The target is a cupin type-2 domain-containing protein from Flavobacteriaceae.

Target sequence: MYQINDTIKNQAFNKLQVSKLNDGPAETLLISLEKDATFPEHTAPRDAQIIVLEGEINFHINSEVYPIKTHQDFKFPKDIPHWVKAMENSKFLIIR

Starting antibody Fv, numbered sequentially along each chain: VH: DVQLQESGPSLVKPSQTLSLTCSVTGDSDDDDNLSWIRKFPGNRLEYMGFVINSIITYYNPSLKSRISITRDTSKNQYYLDLNSVTTEDTATYYCANQNLEYWGQGTLVTVSA VL: DIVLTQSPATLSVTPGNSVSLSCRASQSVRNRLHWYQQKSHESPRLLIKYASTLESGIPSRFSGSGSGTDFTLSINSVETEDFGMYFCQQDKKYPLTFGGGTKLEIK

The two are predicted to dock like this:
């Protein structure tokens, strides 16, 4: 049975919110990050890709900052500490 | 309405692992998340960390080598493990949602020989 | 870590009078400062979020003000149910931190 899913549309901006959209061979996470909120430092268990659906985030890794805007993507390696700050209300995917 | 309840031993000996459970009941569990906070004697509160989606964790750097926050994959229960405790870990331990909007009642854990 | 310094440590007040509680941050937290009440034998209860926004269900005699580094919680006409501990908390930067608390007690 195929179904349309509205999770991306409906996930609210309230500090840091996370949903799992897909849990197969690859994992897809939806992040909603309120303006000025932080996704604190952590590592990924596999190489990962960020895709920004709306807004703008600053991605911090190895003391460098990468501003990623709507419809841009960014790849980063597993096991390297990173964190994110939202410069405006932002929704982005993490695929890994 | 969501209800949070901490449970576990009230007395732990130094050098042991402190293990607590947070049980979640109520109407909504769509936020797969939980935070742990503790309150020391003298009213000092310390944010310990969170788990989101069973796999995204944050730990306060002051506890990073000793703390683990996990979730039962059958859901609605979360765990705090704090290794190698000392008397300085005596505190009331609270679970709360990740955004600290609603808290459990707290459980006092005393670390004593 | 961002240090939150609350003053006074203890505030004695007669019910019906108004009070102000101070929280000062060691660096700017902009508006990401929240206030909690904790009565004896209870869990913390969110009162004010984002410096000045009253949480649903909290009496209008509570109000918050400030931004940056200096914040105030005000209670108009204190009621007997208001006695207890008050904490400020910031979420601008991890780890999240709390102030040392102000005890509001009956005079």
């Amino acid at each position: 049975m195929y179904q349309i899913n509205d999770t991306i549309k409906n996930q609210a901006f309230n500090k840091l919110q996370v949903s799992k959209l897909n849990d197969g061979p690859a994992e897809t996470l939806l992040i909603s990050l309120e303006k000025d909120a932080t996704f604190p430092e952590h590592t990924a268990p596999r190489d990962a890709q960020i895709i920004v659906l709306e807004g703008e985030i600053n991605f911090h890794i190895n003391s460098e900052v990468y501003p990623i805007k709507t419809h841009q993507d960014f790849k980063f390696p597993k096991d390297i500490p990173h964190w994110v700050k939202a410069m405006e209300n932002s929704k982005f995917l993490i695929i890994r | 309405d969501v209800q949070l309840q901490e449970s576990g031993p009230s007395l732990v000996k130094p050098s042991q692992t402190l293990s607590l459970t947070c049980s979640v009941t109520g109407d909504s569990d769509d936020d797969d998340n939980l935070s742990w906070i503790r309150k020391f004697p003298g009213n000092r509160l310390e944010y310990m960390g969170f788990v989101i989606n069973s796999i995204i964790t944050y730990y306060n750097p002051s506890l990073k080598s000793r703390i683990s926050i996990t979730r039962d994959t059958s859901k609605n229960q979360y765990y705090l493990d704090l290794n190698s405790v000392t008397t300085e870990d005596t505190a009331t331990y609270y679970c709360a949602n990740q955004n600290l909007e609603y808290w459990g009642q707290g459980t006092l854990v005393t670390v004593s020989a | 870590d961002i240090v939150l310094t609350q003053s006074p440590a203890t505030l004695s007040v007669t019910p019906g009078n108004s009070v102000s509680l101070s929280c000062r941050a060691s660096q700017s937290v902009r508006n990401r400062l929240h206030w909690y009440q904790q009565k004896s034998h209870e869990s913390p209860r969110l009162l004010i979020k984002y410096a000045s926004t009253l949480e649903s269900g909290i009496p209008s005699r509570f109000s918050g003000s400030g931004s940056g580094t200096d914040f105030t919680l005000s209670i108009n006409s204190v009621e007997t149910e208001d006695f207890g501990m008050y904490f400020c908390q910031q979420d601008k930067k991890y780890p999240l931190t709390f102030g040392g608390g102000t005890k509001l007690e009956i005079k």

All structures and binding outcomes here come from computation, not experiment.

Problem: With the starting design as the reference, what does glutamine in place of light Lys93 do?

Solution: Predicted affinity rises. Neither side chain at this CDR-L3 position touches the target steadily. Neighbouring light Lys92 no longer sits near the target's Lys85, so reduced repulsion may contribute. This variant becomes the reference.

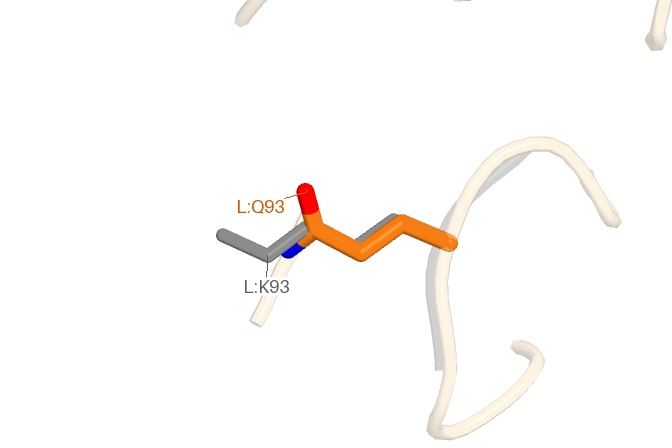
Glutamine in place of light Lys93, with no target residue near enough to draw; close-ups show old side chains gray, new ones orange and target residues blue. In every panel, a dashed line is a polar contact in that particular model; the description keeps to bonds found in a majority of the models.

Problem: What follows from serine in place of light Arg30 and asparagine in place of light Tyr50?

Solution: The pair is expected to enhance affinity. In CDR-L1, serine trades arginine's salt bridge with target Asp36 for a hydrogen bond and removes a positive charge near target Lys85. In CDR-L2, asparagine keeps the hydrogen bond to target Glu34 but loses tyrosine's packing. Heavy Ile56 also shifts from target Val18 to His42. Both edits carry forward, their contributions unseparated.

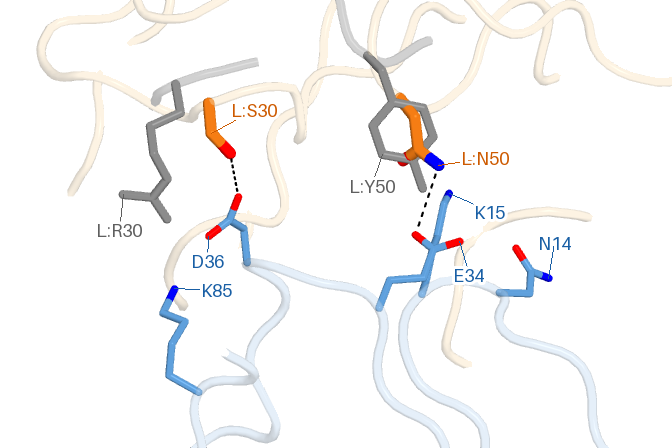
Serine in place of light Arg30 and asparagine in place of light Tyr50, near target Glu34, Asp36 and Lys85.

Problem: How does valine in place of heavy Ile56 fare?

Solution: Predicted affinity falls sharply. This CDR-H2 isoleucine rests against target Phe39 and His42, whereas valine, one carbon smaller, reaches only Phe39. Poorer filling of that surface probably contributes. The reference stands.

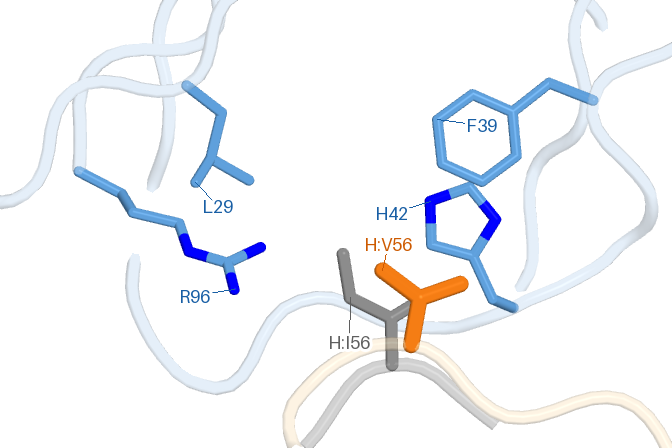
Valine in place of heavy Ile56, near target Phe39 and His42.

Problem: What happens with valine in place of heavy Ile52, aspartate in place of heavy Ile55 and tyrosine in place of light Asn50?

Solution: This variant is expected to be a stronger binder. In CDR-H2, valine keeps the contact with target Val18. Ile55 only grazed target Glu27 and Arg96; aspartate forms a salt bridge with Arg96, despite the like charge of Glu27. The restored tyrosine again packs against target Glu34, and heavy Asn53 gains contacts with target Glu27 and Leu29. No edit earns sole credit, and all three enter the reference.

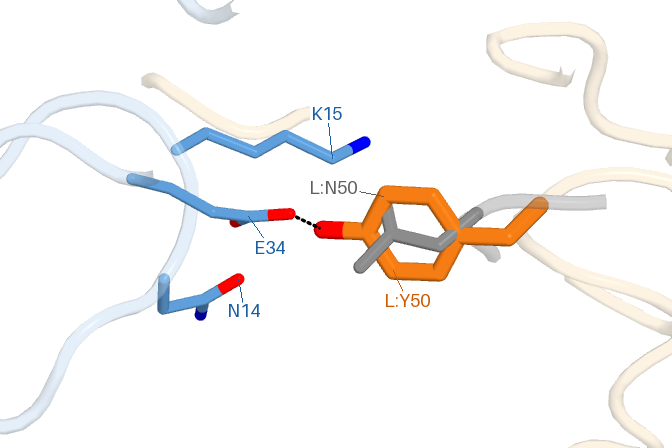
Tyrosine in place of light Asn50, near target Asn14, Lys15 and Glu34.

Problem: What comes of tryptophan in place of heavy Asp55, lysine in place of light Arg32 and serine in place of light Tyr94?

Solution: A much weaker binder is expected, and the pose shifts. Tryptophan lies against target Phe39 and His42, giving up the Arg96 salt bridge. Lysine still pairs with target Glu34 but loses Ala37. Small serine only brushes target Thr38, where the CDR-L3 tyrosine covered both Thr38 and Pro40. The edits are dropped.

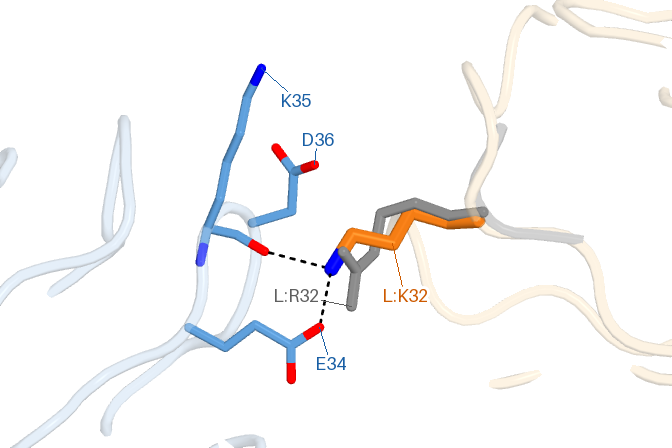
Lysine in place of light Arg32, near target Glu34, Lys35 and Asp36, with the old binder laid onto the new pose.

Problem: What does glycine in place of heavy Ser54 change?

Solution: Predicted affinity is about the same. Serine had no steady contact, while glycine's backbone hydrogen-bonds to target Arg96. Heavy Asn53 exchanges target Glu27 and Leu29 for the backbone of Val18, so gains and losses may cancel. Serine stays.

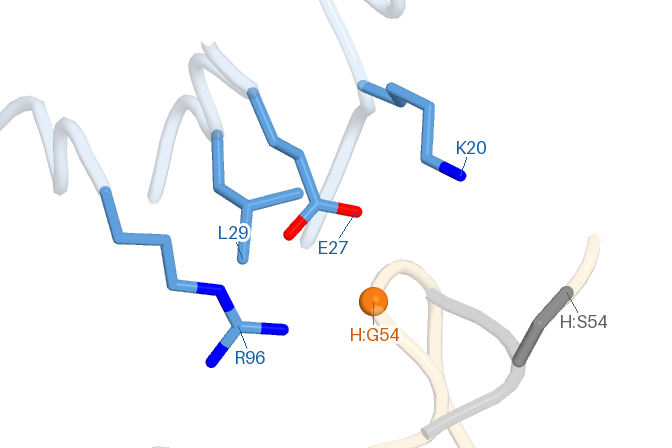
Glycine in place of heavy Ser54, near target Glu27, Leu29 and Arg96, with the old binder laid onto the new pose.

Problem: What results from asparagine in place of heavy Gln98, aspartate in place of heavy Glu101 and tyrosine in place of light Lys92?

Solution: Predicted affinity holds roughly level. The shortened CDR-H3 side chains lose target Leu16 and Asn14, respectively. Tyrosine gives up a salt bridge with target Asp36 but ends the repulsion with Lys85, packs against both and makes backbone hydrogen bonds to Thr38 and Lys85. That may offset the losses. The reference is unchanged.

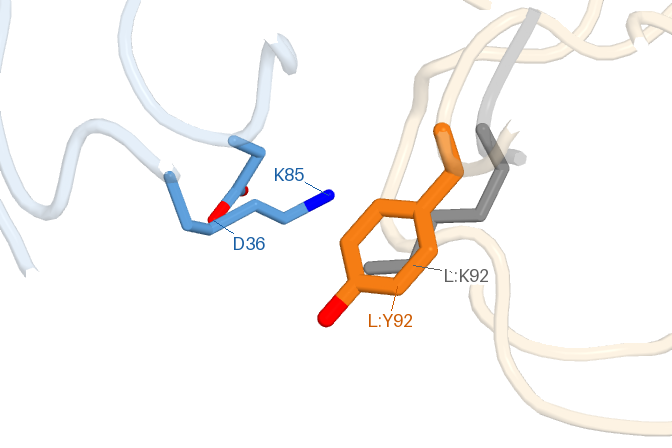
Tyrosine in place of light Lys92, near target Asp36 and Lys85.

Problem: What about valine in place of heavy Phe50, serine in place of heavy Asn53 and isoleucine in place of light Tyr94?

Solution: The combination is expected to reduce affinity greatly. Its pose is too uncertain to read new contacts from. It removes two aromatic rings from target Pro40, and proline generally packs well against such rings. It also removes the amide bonded to target Glu27. Any of these could matter, and none is kept.

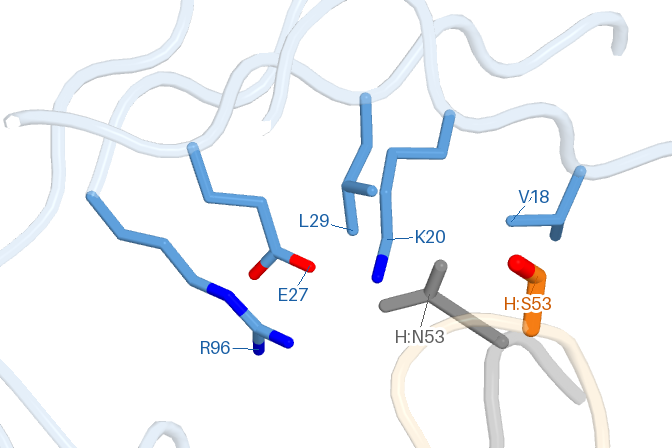
Serine in place of heavy Asn53, near target Glu27 and Leu29, with the variant laid onto the reference pose.

Problem: How does glycine in place of heavy Asn99 compare?

Solution: Little change in affinity is expected. Asparagine hydrogen-bonds to the backbone of target Asn14 and packs against Lys15. Glycine instead bonds to Lys15 through its own backbone, suggesting that the side chain is dispensable. The reference keeps asparagine.

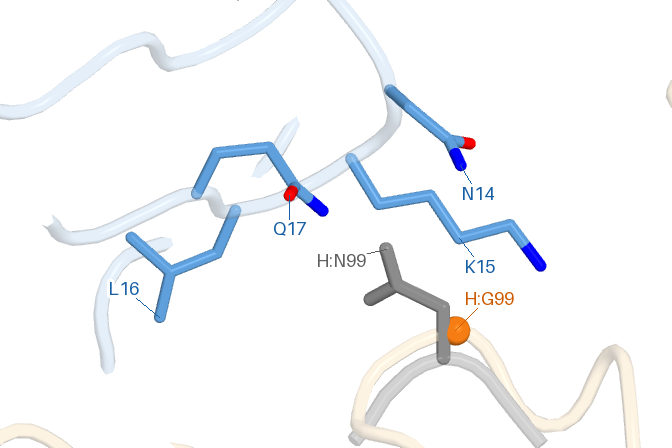
Glycine in place of heavy Asn99, near target Asn14 and Lys15.

Problem: What is the effect of isoleucine in place of heavy Gln98 and valine in place of light Arg32?

Solution: Predicted affinity falls steeply. Isoleucine preserves the contact with target Leu16. Short, uncharged valine loses arginine's salt bridge with target Glu34 and its packing on Asp36 and Ala37, while light Ser30 and Lys92 lose their bonds to Asp36. Losing this acidic patch is the likelier cause, though untested alone. Neither edit is retained.

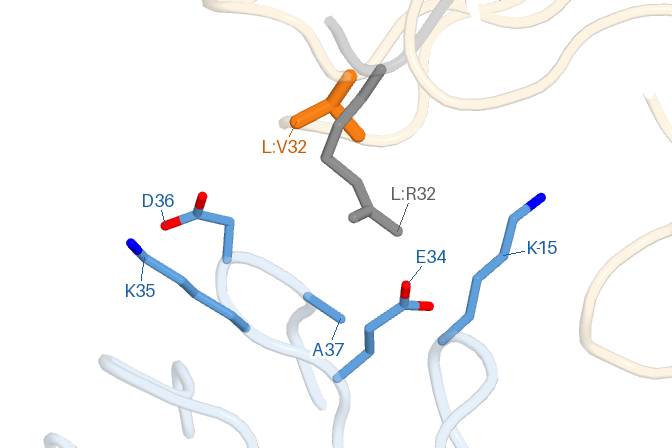
Valine in place of light Arg32, near target Glu34, Asp36 and Ala37.

Problem: What happens with serine in place of light His34, serine in place of light Lys92 and isoleucine in place of light Tyr94?

Solution: This variant is expected to be a far weaker binder. The smaller side chains lose, in turn, the hydrogen bond to target Lys15, the salt bridge with Asp36 and the packing on Thr38, although isoleucine still meets Pro40. The losses may add up. The reference remains.

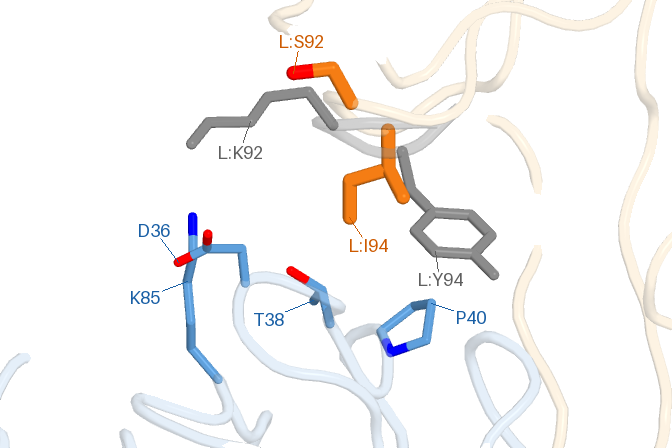
Serine in place of light Lys92 and isoleucine in place of light Tyr94, near target Asp36, Thr38, Pro40 and Lys85.

Problem: What do glutamate in place of heavy Asn53, lysine in place of light Arg32 and isoleucine in place of light Tyr94 do?

Solution: Together they are expected to reduce affinity substantially. Glutamate leaves target Glu27 and Leu29 for Val18 and Ser19, perhaps repelled by Glu27, and heavy Asp55 loses its salt bridge with target Arg96. Lysine keeps only target Glu34, and isoleucine only Pro40. All are discarded.

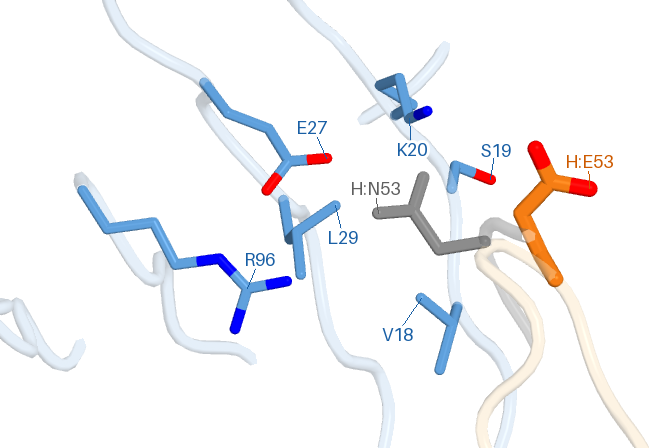
Glutamate in place of heavy Asn53, near target Val18, Ser19, Glu27 and Leu29.

Problem: What follows from histidine in place of heavy Asn53, phenylalanine in place of heavy Tyr58 and leucine in place of light Asp91?

Solution: Predicted affinity falls a long way. No reliable pose emerges, so new contacts cannot explain it. Leucine cannot reproduce aspartate's salt bridge with target Lys15, histidine is bulkier than the amide beside Glu27, and phenylalanine removes a hydroxyl from a ring that met Pro40. The reference holds.

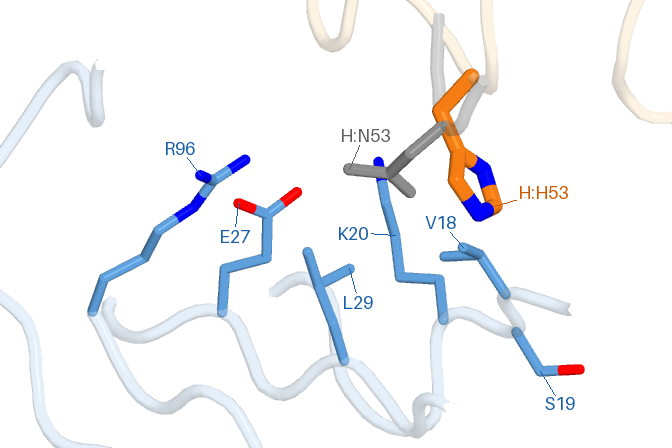
Histidine in place of heavy Asn53, near target Glu27 and Leu29.

Problem: How do glutamate in place of heavy Asp31, leucine in place of heavy Ile56 and glutamate in place of heavy Asn99 fare?

Solution: A large fall in affinity is predicted. Position 31 in CDR-H1 has no steady contact either way, and Glu99 touches target Asn14, Lys15 and Gln17. Leucine, like valine earlier, keeps target Phe39 but loses His42, hinting that isoleucine's shape matters. The edits are set aside.

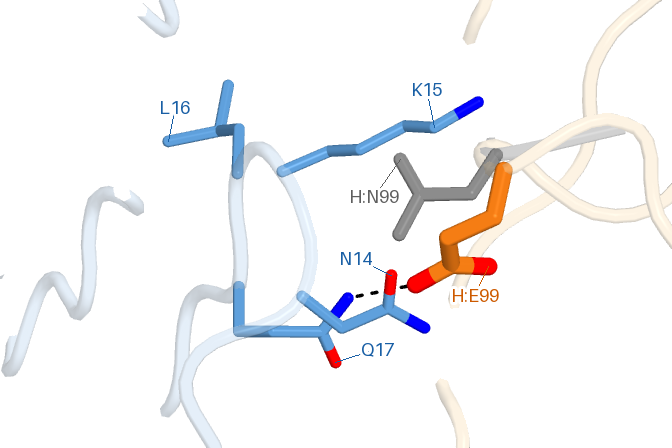
Glutamate in place of heavy Asn99, near target Asn14, Lys15 and Gln17.

Problem: What comes of lysine in place of heavy Asn53, arginine in place of heavy Asp55 and methionine in place of heavy Gln98?

Solution: The result is expected to be a much weaker binder. Methionine keeps target Leu16, but lysine leaves Glu27 and Leu29 for Lys20. Arginine reverses the charge that paired with target Arg96 and finds no steady partner. Several light-chain contacts with target Asp36 also disappear. The reference is retained.

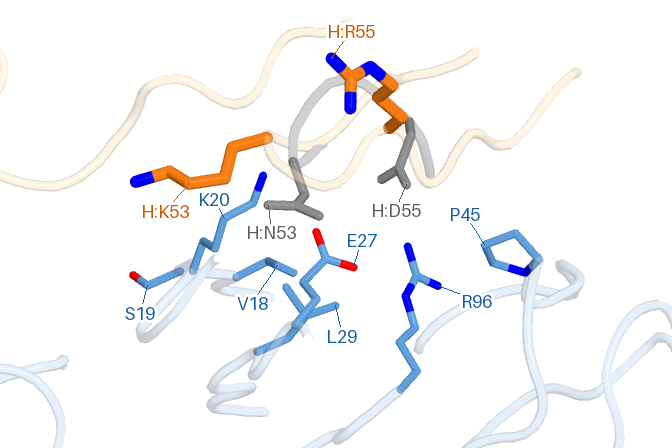
Lysine in place of heavy Asn53 and arginine in place of heavy Asp55, near target Lys20, Glu27, Leu29 and Arg96.

The best design overall is the fourth variant, with heavy Val52 and Asp55 and light Ser30 and Gln93. It is expected to be a far stronger binder than the start, and its interface is modelled with confidence.

Final sequence: VH: DVQLQESGPSLVKPSQTLSLTCSVTGDSDDDDNLSWIRKFPGNRLEYMGFVVNSDITYYNPSLKSRISITRDTSKNQYYLDLNSVTTEDTATYYCANQNLEYWGQGTLVTVSA VL: DIVLTQSPATLSVTPGNSVSLSCRASQSVSNRLHWYQQKSHESPRLLIKYASTLESGIPSRFSGSGSGTDFTLSINSVETEDFGMYFCQQDKQYPLTFGGGTKLEIK

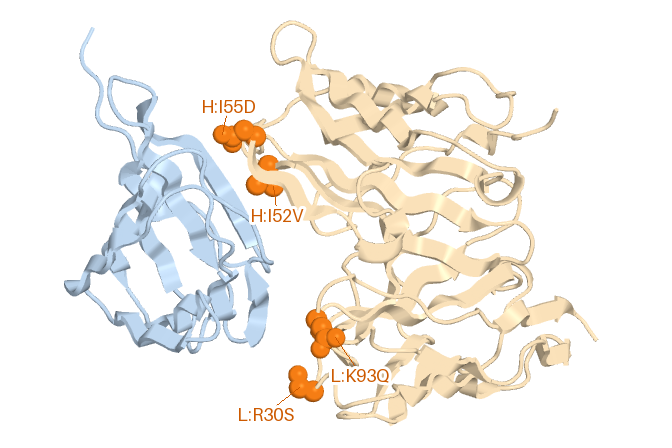
The final complex, with the target pale blue, the binder pale orange and side chains that differ from the start as orange spheres.

The predictions favor matching this target's charges locally: light Arg32 at target Glu34, light Asp91 at Lys15 and heavy Asp55 at Arg96. Neutral hydrogen bonders complete the pattern, with light Ser30 at target Asp36, light His34 at Lys15, light Tyr50 at Glu34 and heavy Asn53 at Glu27.

For packing, they favor heavy Ile56 across target Phe39 and His42, a small hydrophobic residue at heavy 52 against Val18, and aromatic rings at heavy 50, heavy 58 and light 94 around Pro40. Heavy 54 and 99 tolerate glycine without a predicted gain.

They argue against shortening heavy Ile56 or adding positive charge near target Arg96. Replacing heavy Asn53, light Arg32 or light Tyr94 also looks risky, though those edits always came with others, so their individual costs remain uncertain.